How does a small protein hold on to a surface where oily side chains lie among charged ones? Covering leucine and tryptophan is generally favorable, but a charged or polar group that loses its water needs a new partner. Our target, an SDR family oxidoreductase from Pseudomonadota, poses this problem at a site that mixes leucines and tryptophans with arginines and glutamines.

The target sequence: MATMSYRFTPPQAPAVDARARIAVFGAAGATGQHAVRHALAAGHRVSAFLADPTHLPLSHEGLRLVHADPLVPQSLQGVLEGHDAVLCLVGHKPETLQQPDAAASRQPPLAALATRHLVAAMSEAGVDRMVLLGAAGVGNSVVAGPLGLGRWLQRLMPEVMADKERQEALVRGSSLRWTVLRPARFSHAPAGGPLHVGENLRWGWRGISREDVAALMVRLIDDTSAIGKVLTVA

The starting minibinder, 72 residues long: DDLDLDIDLEDDADFIIMVIFSMGLKEAARDPDIRRLVRDRYREYRSRGRRVSDAELRDIFRSVLAAIEKAR

Here is the predicted structure of the unmutated complex.
């Protein structure tokens, strides 16, 4: 069976007065904070879902902080009504892997469980658009990395990688209009460089900034060609 | 930046350094003290006369990550 290739089209100017209400989960994390800022800059209203609102020190007239924990499904009851899309950056994402205190503490990898609750809450609210931040080295990307890196990620962090695999599988198996975005290795390189996006993109040692990944997630909300796609960005 | 590591990928200690680099810990992956720590821990396990297990490799990796955090 031939594999359909996704080709990233540079964003065109958005429709005048187009405005959506975007729910962001994982908003306190490094990538999530960029996603909130970029969604607000694009003119969207943003609900940032946080267990502790002090972890997002940002004020904006289009920003609402919502106290909810997707590990507690009751906290999600009713909170997604009126939203147009969800950006999901929950769990042991690449930023978490780069926080050695998480490695030292052996924090349990519960991204799949949180995502199961989130998908259910979306269905109940009639919200069907999700863009999920995945991980390089998960699924068929395990062999696409340089020098067997994907296999080594699996060997060294098997619980985290398994959790990310389950998270992706939950979203891909849902009835949502989903997109999964797998970032290549994060770096501290400045944002604004060229992006390479593809379904079977080989990912290399070239890093990508968290800001560029977040900006892409926001742009993908309205990209109907990305629905049902697992994309790698590098 | 393209990977420019002076690594000979002959043993599993070198692959641990590769993973550290891939996580965005570029300075740590090039730090001679971090590299020595990985190799010393690997040699310690290796000296037991058998192949280093995946569990032992994870132990090295986690202890090195803890050392990286402590040095920050």
């Amino acid at each position: 069976m031939a594999t359909m290739s996704y080709r990233f089209t540079p964003p065109q100017a958005p429709a005048v007065d187009a405005r959506a209400r975007i729910a962001v989960f994982g908003a306190a994390g490094a990538t999530g904070q960029h996603a909130v800022r970029h969604a607000l800059a694009a003119g969207h209203r943003v609900s940032a879902f946080l267990a502790d609102p002090t972890h997002l020190p940002l004020s904006h007239e289009g920003l609402r902080l919502v106290h909810a924990d997707p590990l507690v499904p009751q906290s999600l009851q009713g909170v997604l009504e009126g939203h147009d899309a969800v950006l999901c950056l929950v769990g042991h994402k690449p930023e978490t892997l780069q926080q050695p205190d998480a490695a030292a503490s052996r924090q349990p990898p519960l991204a799949a469980l949180a995502t199961r609750h989130l998908v259910a809450a979306m269905s109940e609210a009639g919200v069907d658009r999700m863009v999920l931040l995945g991980a390089a080295g998960v699924g068929n990307s395990v062999v696409a990395g340089p020098l067997g890196l994907g296999r080594w990620l699996q060997r060294l962090m098997p619980e985290v990688m398994a959790d990310k695999e389950r998270q992706e599988a939950l979203v891909r198996g849902s009835s949502l209009r989903w997109t999964v975005l797998r970032p290549a290795r994060f770096s501290h390189a400045p944002a604004g460089g060229p992006l390479h996006v593809g379904e079977n993109l080989r990912w290399g040692w070239r890093g990508i900034s968290r800001e560029d990944v977040a900006a892409l997630m926001v742009r993908l909300i309205d990209d109907t060609s990305a629905i049902g796609k697992v994309l790698t960005v590098a | 930046d393209d990977l420019d590591l002076d690594i000979d990928l002959e043993d599993d200690a070198d692959f641990i350094i590769m993973v550290i680099f891939s996580m965005g810990l570029k300075e740590a992956a090039r730090d001679p003290d971090i590299r020595r720590l990985v190799r010393d821990r690997y040699r310690e396990y290796r000296s037991r006369g058998r192949r280093v297990s995946d569990a032992e490799l994870r132990d090295i990796f986690r202890s090195v990550l803890a050392a990286i955090e402590k040095a920050r």

All structures and binding changes here are computed by a predictive model, and none is measured. Each design makes one replacement in the reference, the best design so far.

## Design 1: M23→A

The binder's M23, in helix 1, rests against the target's L97. What happens if it shrinks to alanine?

Prediction: Computed binding goes down, and the starting design remains the reference. The variant has no reliable pose, so we can only suppose that a methyl group is too short to supply methionine's nonpolar contact.

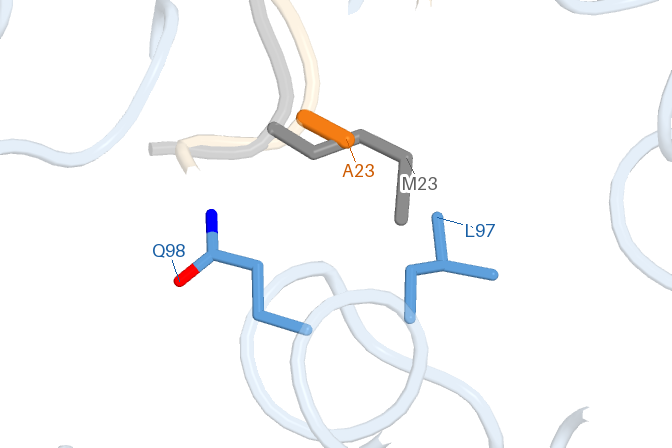
M23→A overlaid on the reference pose, with the old side chain gray, the new one orange, and target residues L97 and Q98 blue. The close-ups each come from a single predicted structure, whose polar contacts are dashed; only those that persist from model to model count as bonds in the text.

## Design 2: L3→D

L3 lies in a binder loop and touches the target's W205. What does a negative charge do here?

Prediction: This is a far better predicted binder and becomes the reference, so D3 is carried forward. The pose shifts, and D3 forms a salt bridge with the target's R185 while touching its S187. Pairing with that arginine is probably worth more than the leucine contact, though the shift may also contribute.

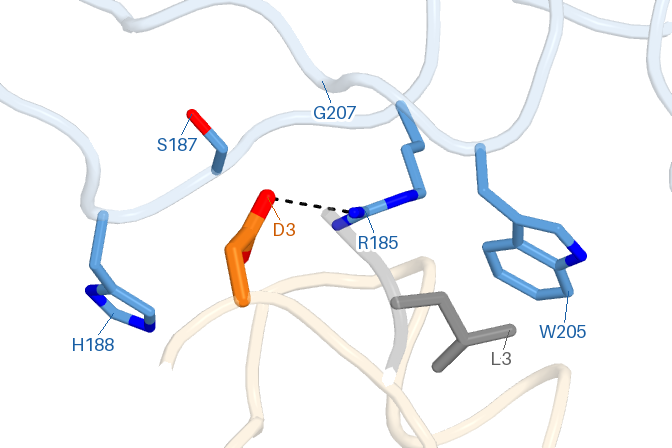
L3→D, with the earlier binder overlaid on the new pose, near target residues R185, S187, H188 and W205.

## Design 3: I16→D

In helix 1, the binder's I16 leans on the target's L156. How does aspartate fare at this position?

Prediction: It is expected to hurt badly. No dependable pose emerges, but a charge facing leucine would plausibly lose water without gaining a partner. The value of aspartate depends on its neighbors.

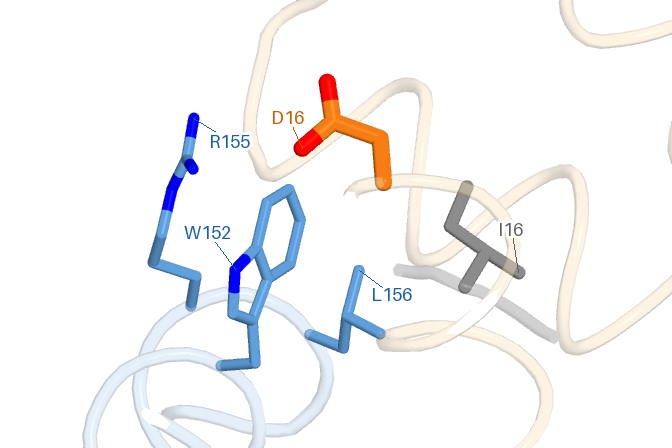
I16→D overlaid on the reference pose, beside target residues W152, R155 and L156.

## Design 4: F21→H

The binder's F21, also in helix 1, lies against the target's W205. What follows from a smaller, more polar ring?

Prediction: Histidine is predicted to impair binding. H21 still meets W205, as the binder's L5 now does, but D3 loses its contact with the target's S187. The binder's K26 also comes close to the target's R185, and repulsion between these positive charges may be part of the cost.

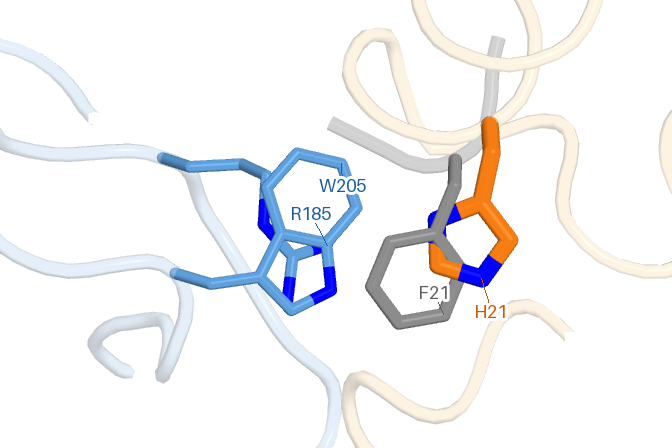
F21→H with target residues R185 and W205.

## Design 5: L65→M

In helix 4, the binder's L65 touches the target's Q98. Does it matter if this branched side chain becomes a longer, flexible one?

Prediction: The methionine variant is a poorer predicted binder. M65 meets the target's P100 instead, while the binder's L25 picks up Q98. Ordering a flexible chain may cost more than these contacts return.

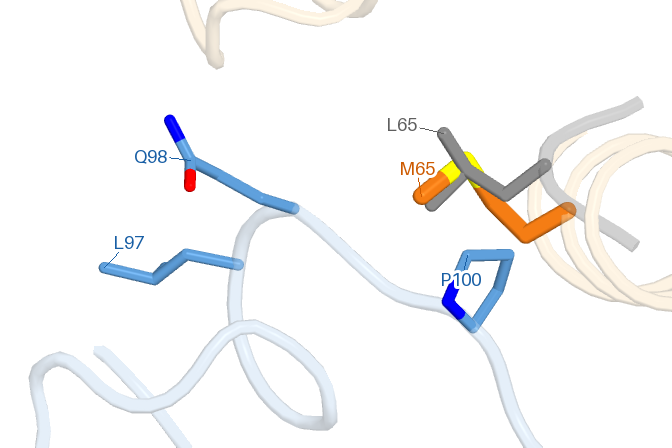
L65→M with target residues L97, Q98 and P100.

## Design 6: F21→W

Return to the binder's F21 and its partner on the target, W205. What if the ring grows?

Prediction: Computed binding falls. W21 touches both R185 and W205 on the target, but the binder's K26 parts from the target's H188. The larger ring may gain its contact at a neighbor's expense.

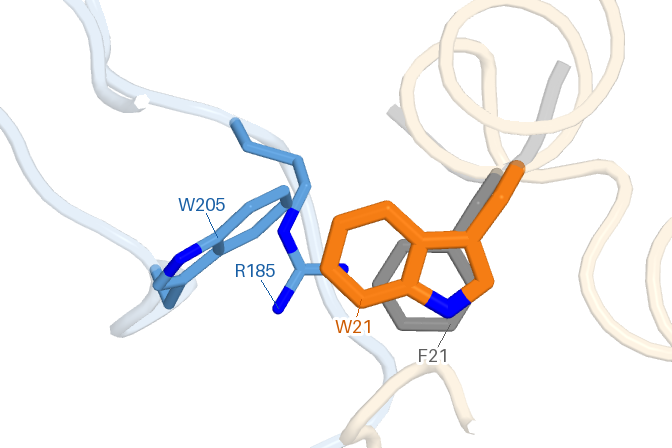
F21→W with target residues R185 and W205.

## Design 7: L65→E

The binder's L65 sits against a polar target residue, Q98. How does glutamate suit that setting?

Prediction: It is predicted to impair binding severely. The complex is too uncertain for us to read new contacts. Leucine may be covering nonpolar surface around the glutamine, where a charge would be poorly accommodated.

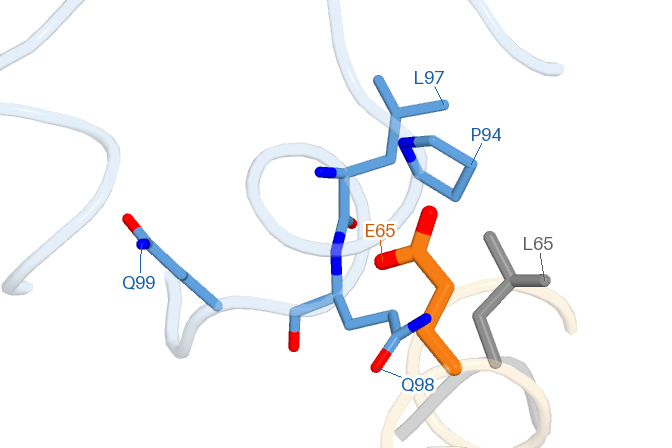
L65→E overlaid on the reference pose, near target residues P94, L97, Q98 and Q99.

## Design 8: I16→W

The binder's I16 meets the target's L156. What does a large, mostly nonpolar side chain do in its place?

Prediction: Computed binding drops sharply, and the model settles on no trustworthy pose. Together with the aspartate result, this suggests that the position needs both nonpolar character and modest size.

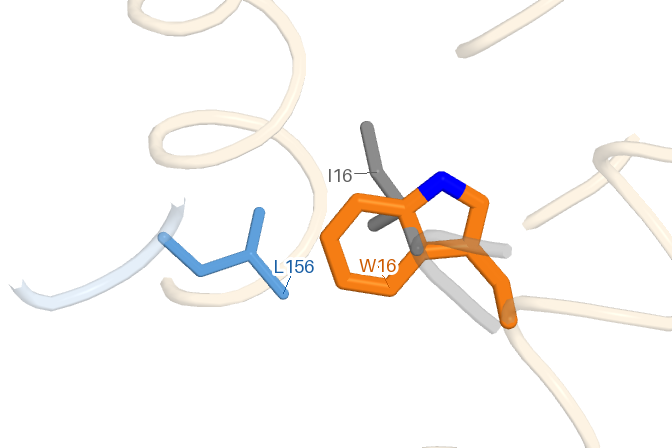
I16→W with target residue L156.

## Design 9: F15→G

F15, in the binder's helix 1, rests on the target's W152. What happens with no side chain at all?

Prediction: Glycine is expected to hurt. G15 only grazes the target's W152 and L156. The binder's V19 gains the target's L153, but D3 and K26 lose their respective target contacts with S187 and H188. Lost ring packing and glycine's tendency to loosen helices are both plausible causes.

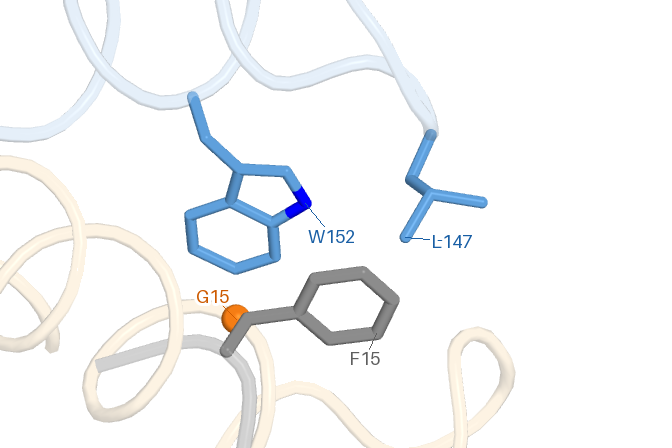
F15→G with target residues L147 and W152.

## Design 10: V19→I

The binder's V19, in helix 1, nestles against the target's W152 and L156. How much can one extra carbon matter, and in which direction?

Prediction: Isoleucine makes a far poorer predicted binder. I19 keeps both partners and also reaches the target's L153, so the contacts alone do not explain the loss. Crowding in an already snug space is one possibility.

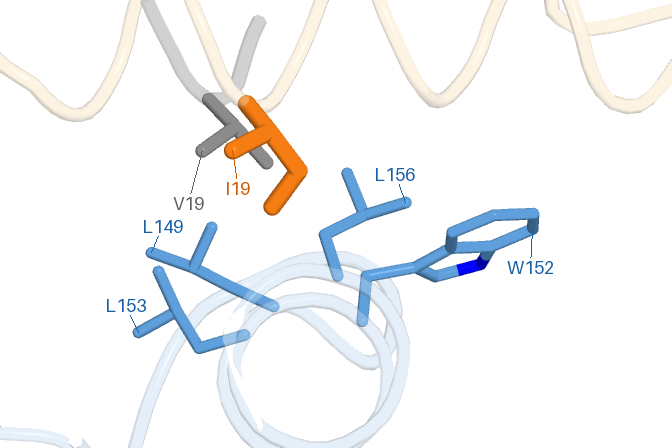
V19→I with target residues L149, W152, L153 and L156.

## Design 11: F21→Y

Suppose the binder's F21, lying on the target's W205, keeps its ring and gains a hydroxyl. What changes?

Prediction: Computed binding goes down. Y21 touches the target's R185 as well as W205, while the binder's D3 loses the target's S187 and its K26 loses the target's H188. As with tryptophan, the added reach may disturb nearby packing.

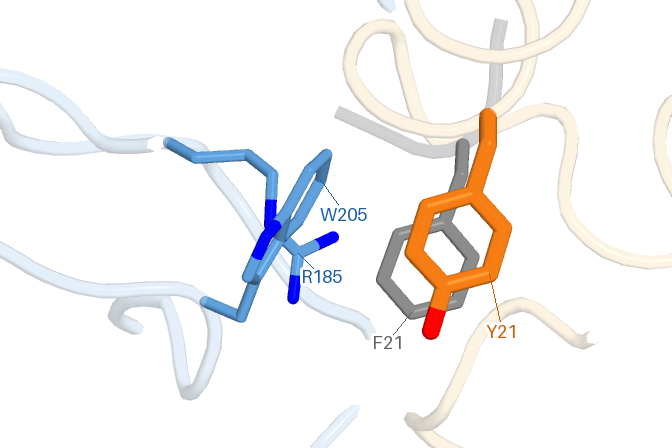
F21→Y with target residues R185 and W205.

## Design 12: L65→K

What about a positive charge in place of the binder's L65, next to the target's Q98?

Prediction: Lysine is expected to hurt greatly, and the binder cannot be placed with confidence. Both charges cost more than methionine does, which suggests that the trouble is burying a charge of either sign.

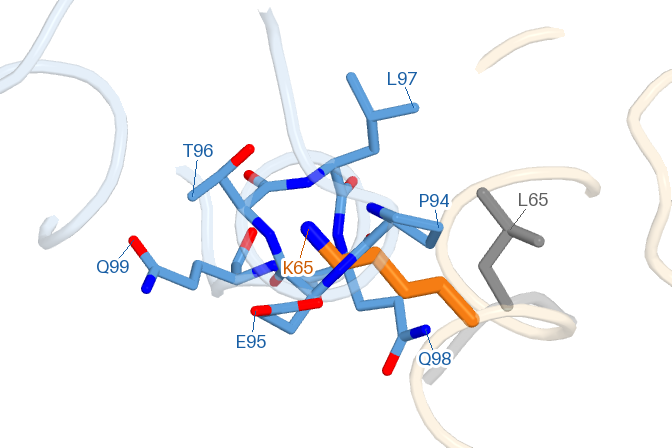
L65→K overlaid on the reference pose, beside the target stretch from P94 to Q99.

## Design 13: F21→T

The binder's F21 presents an aromatic ring to the target's W205. How does small, branched threonine compare?

Prediction: Computed binding is about unchanged, and the reference keeps F21. T21 still touches W205. The binder's L5 and S22 now meet that tryptophan too, and D3 hydrogen-bonds to it through its own backbone while losing the target's S187. These neighbors may make up for the missing ring.

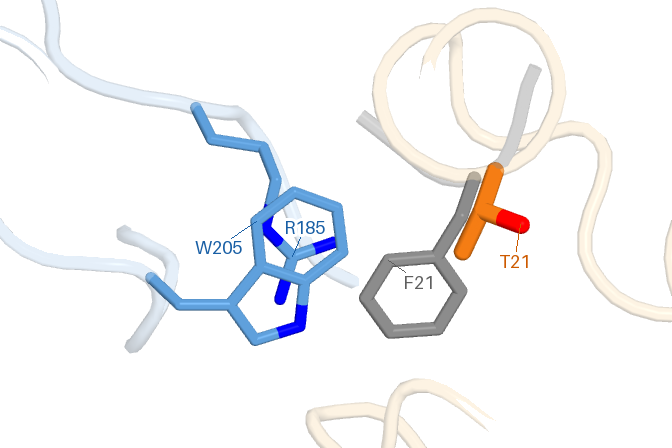
F21→T with target residues R185 and W205.

## Design 14: F15→M

The binder's F15 lies against the target's W152. What if its ring becomes a flexible nonpolar chain?

Prediction: Methionine is predicted to impair binding. M15 keeps W152, and the binder's R62 gains a salt bridge to the target's E159. However, the binder's M18 loses the target's L147 and W152, and D3 loses the target's S187. A ring at position 15 may help organize the surrounding packing.

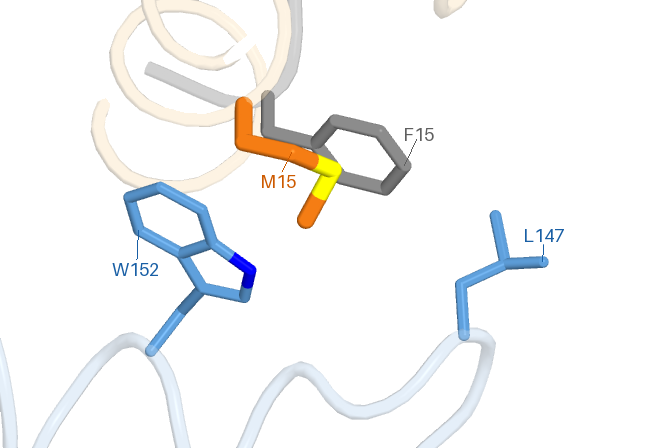
F15→M with target residues L147 and W152.

## Design 15: F15→H

Stay with the binder's F15 on the target's W152. How does histidine behave here?

Prediction: Computed binding goes up, and this design, carrying D3 and H15, becomes the reference. H15 touches W152 just as phenylalanine does, so that contact does not explain the gain. Perhaps histidine preserves a flat face for the tryptophan while better tolerating nearby water.

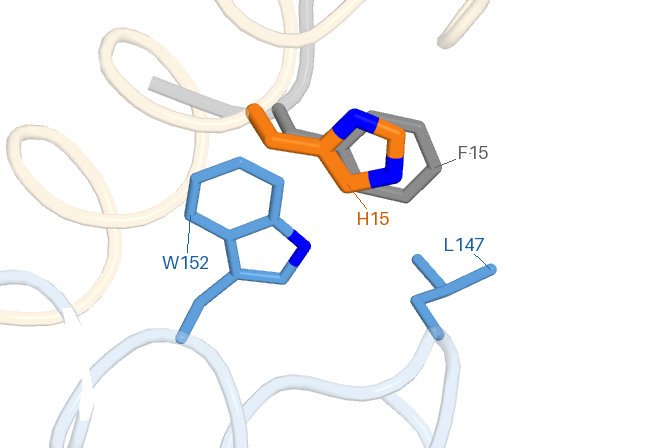
F15→H with target residues L147 and W152.

## Design 16: L5→F

L5, in a binder loop, has no consistent contact with the target. What does an aromatic ring bring?

Prediction: The result is a poorer predicted binder. F5 reaches the target's W205, as does the binder's S22, but F21 loses its packing against the target's H188. The new contacts may displace a more useful arrangement.

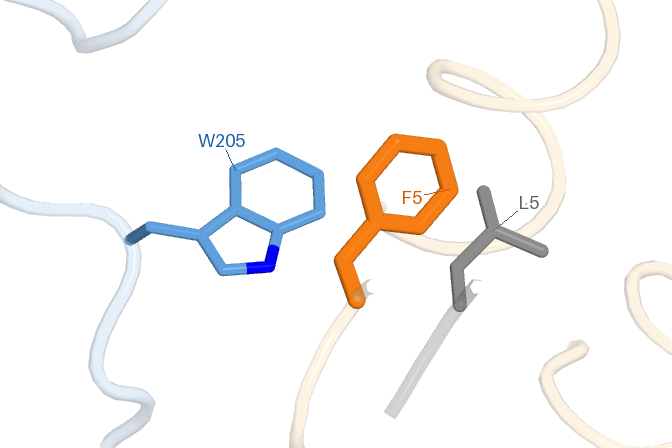
L5→F with target residue W205.

## Design 17: F21→Y

In the reference with H15, the binder's F21 touches the target's H188 and W205, and its backbone hydrogen-bonds to H188. How does tyrosine fare in this setting?

Prediction: It is again expected to hurt. Y21 lies against the target's R185 and W205 without the H188 contacts, and the binder's D3 loses its hydrogen bond to the H188 backbone. The hydroxyl seems to unsettle the fit along this target loop.

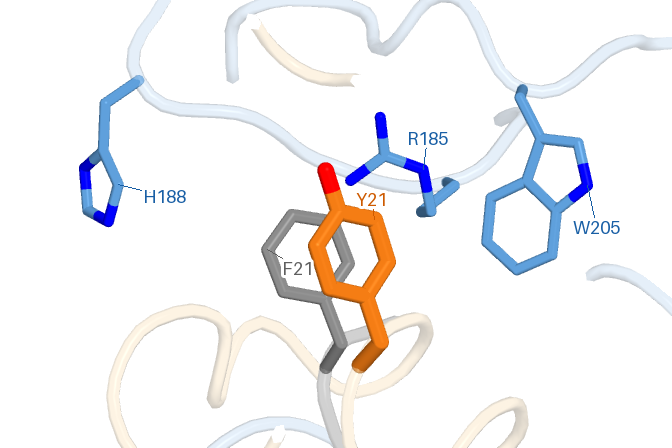
F21→Y with target residues R185, H188 and W205.

## Design 18: S22→N

The binder's S22, in helix 1, touches the target's L149 and R185. What happens when its hydroxyl gives way to a larger amide?

Prediction: Computed binding declines, so S22 stays. N22 keeps both partners, but the binder's M18 and F21 lose contact with the target's W205. The extra bulk may nudge the helix away from that tryptophan.

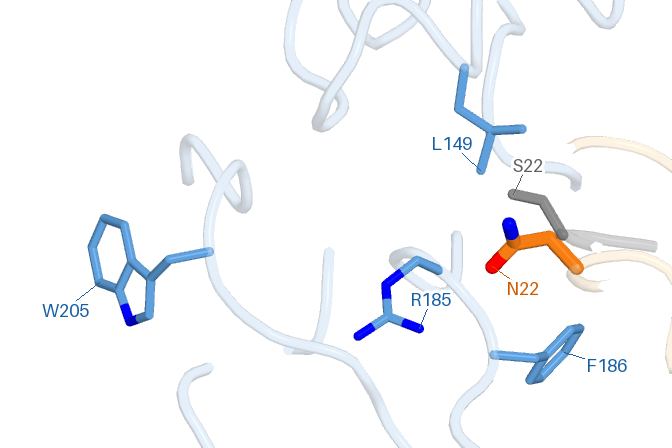
S22→N with target residues L149, R185, F186 and W205.

## What this target wants

The best design overall carries L3→D and F15→H and is a far better predicted binder than the start, with a confidently modelled interface.

Its sequence: DDDDLDIDLEDDADHIIMVIFSMGLKEAARDPDIRRLVRDRYREYRSRGRRVSDAELRDIFRSVLAAIEKAR

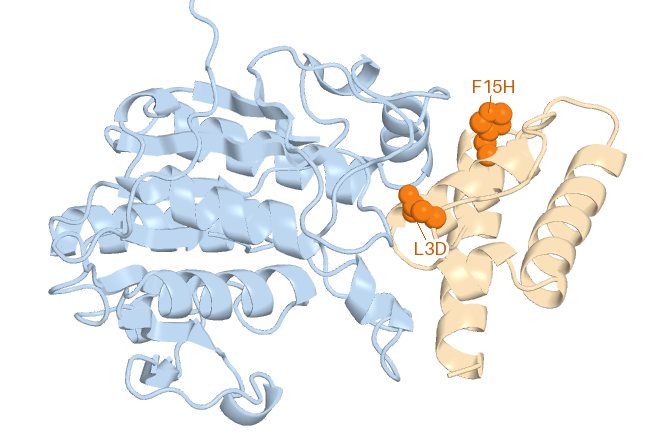
The whole final complex, with the target pale blue, the binder pale orange, and the side chains from L3→D and F15→H as orange spheres.

The predictions favor a closely fitted nonpolar center. The binder's I16, M18 and V19 together cover the target's L147, L149, W152 and L156, supported by L57 and F61 from binder helix 4. Keep isoleucine at 16 and valine at 19. Position 15 does best with a ring against W152, histidine ahead of phenylalanine. Methionine is preferred to alanine at 23, and leucine to every alternative tried at 65.

Charge is favored where it has a partner. The largest predicted gain comes from D3, which in the final model pairs with the target's R185 and hydrogen-bonds to the backbone of its H188. The binder's D54 likewise pairs with the target's R155, though no design tests it. Near the target's W205, position 21 accepts phenylalanine or threonine, and position 22 prefers serine to asparagine.

The predictions argue against aspartate at 16, either charge at 65, added bulk at 5, 16, 19 or 22, and other rings at 21. Several replacements gain a contact while computed binding falls, so judge each side chain by what happens to its neighbors as well as by what it touches.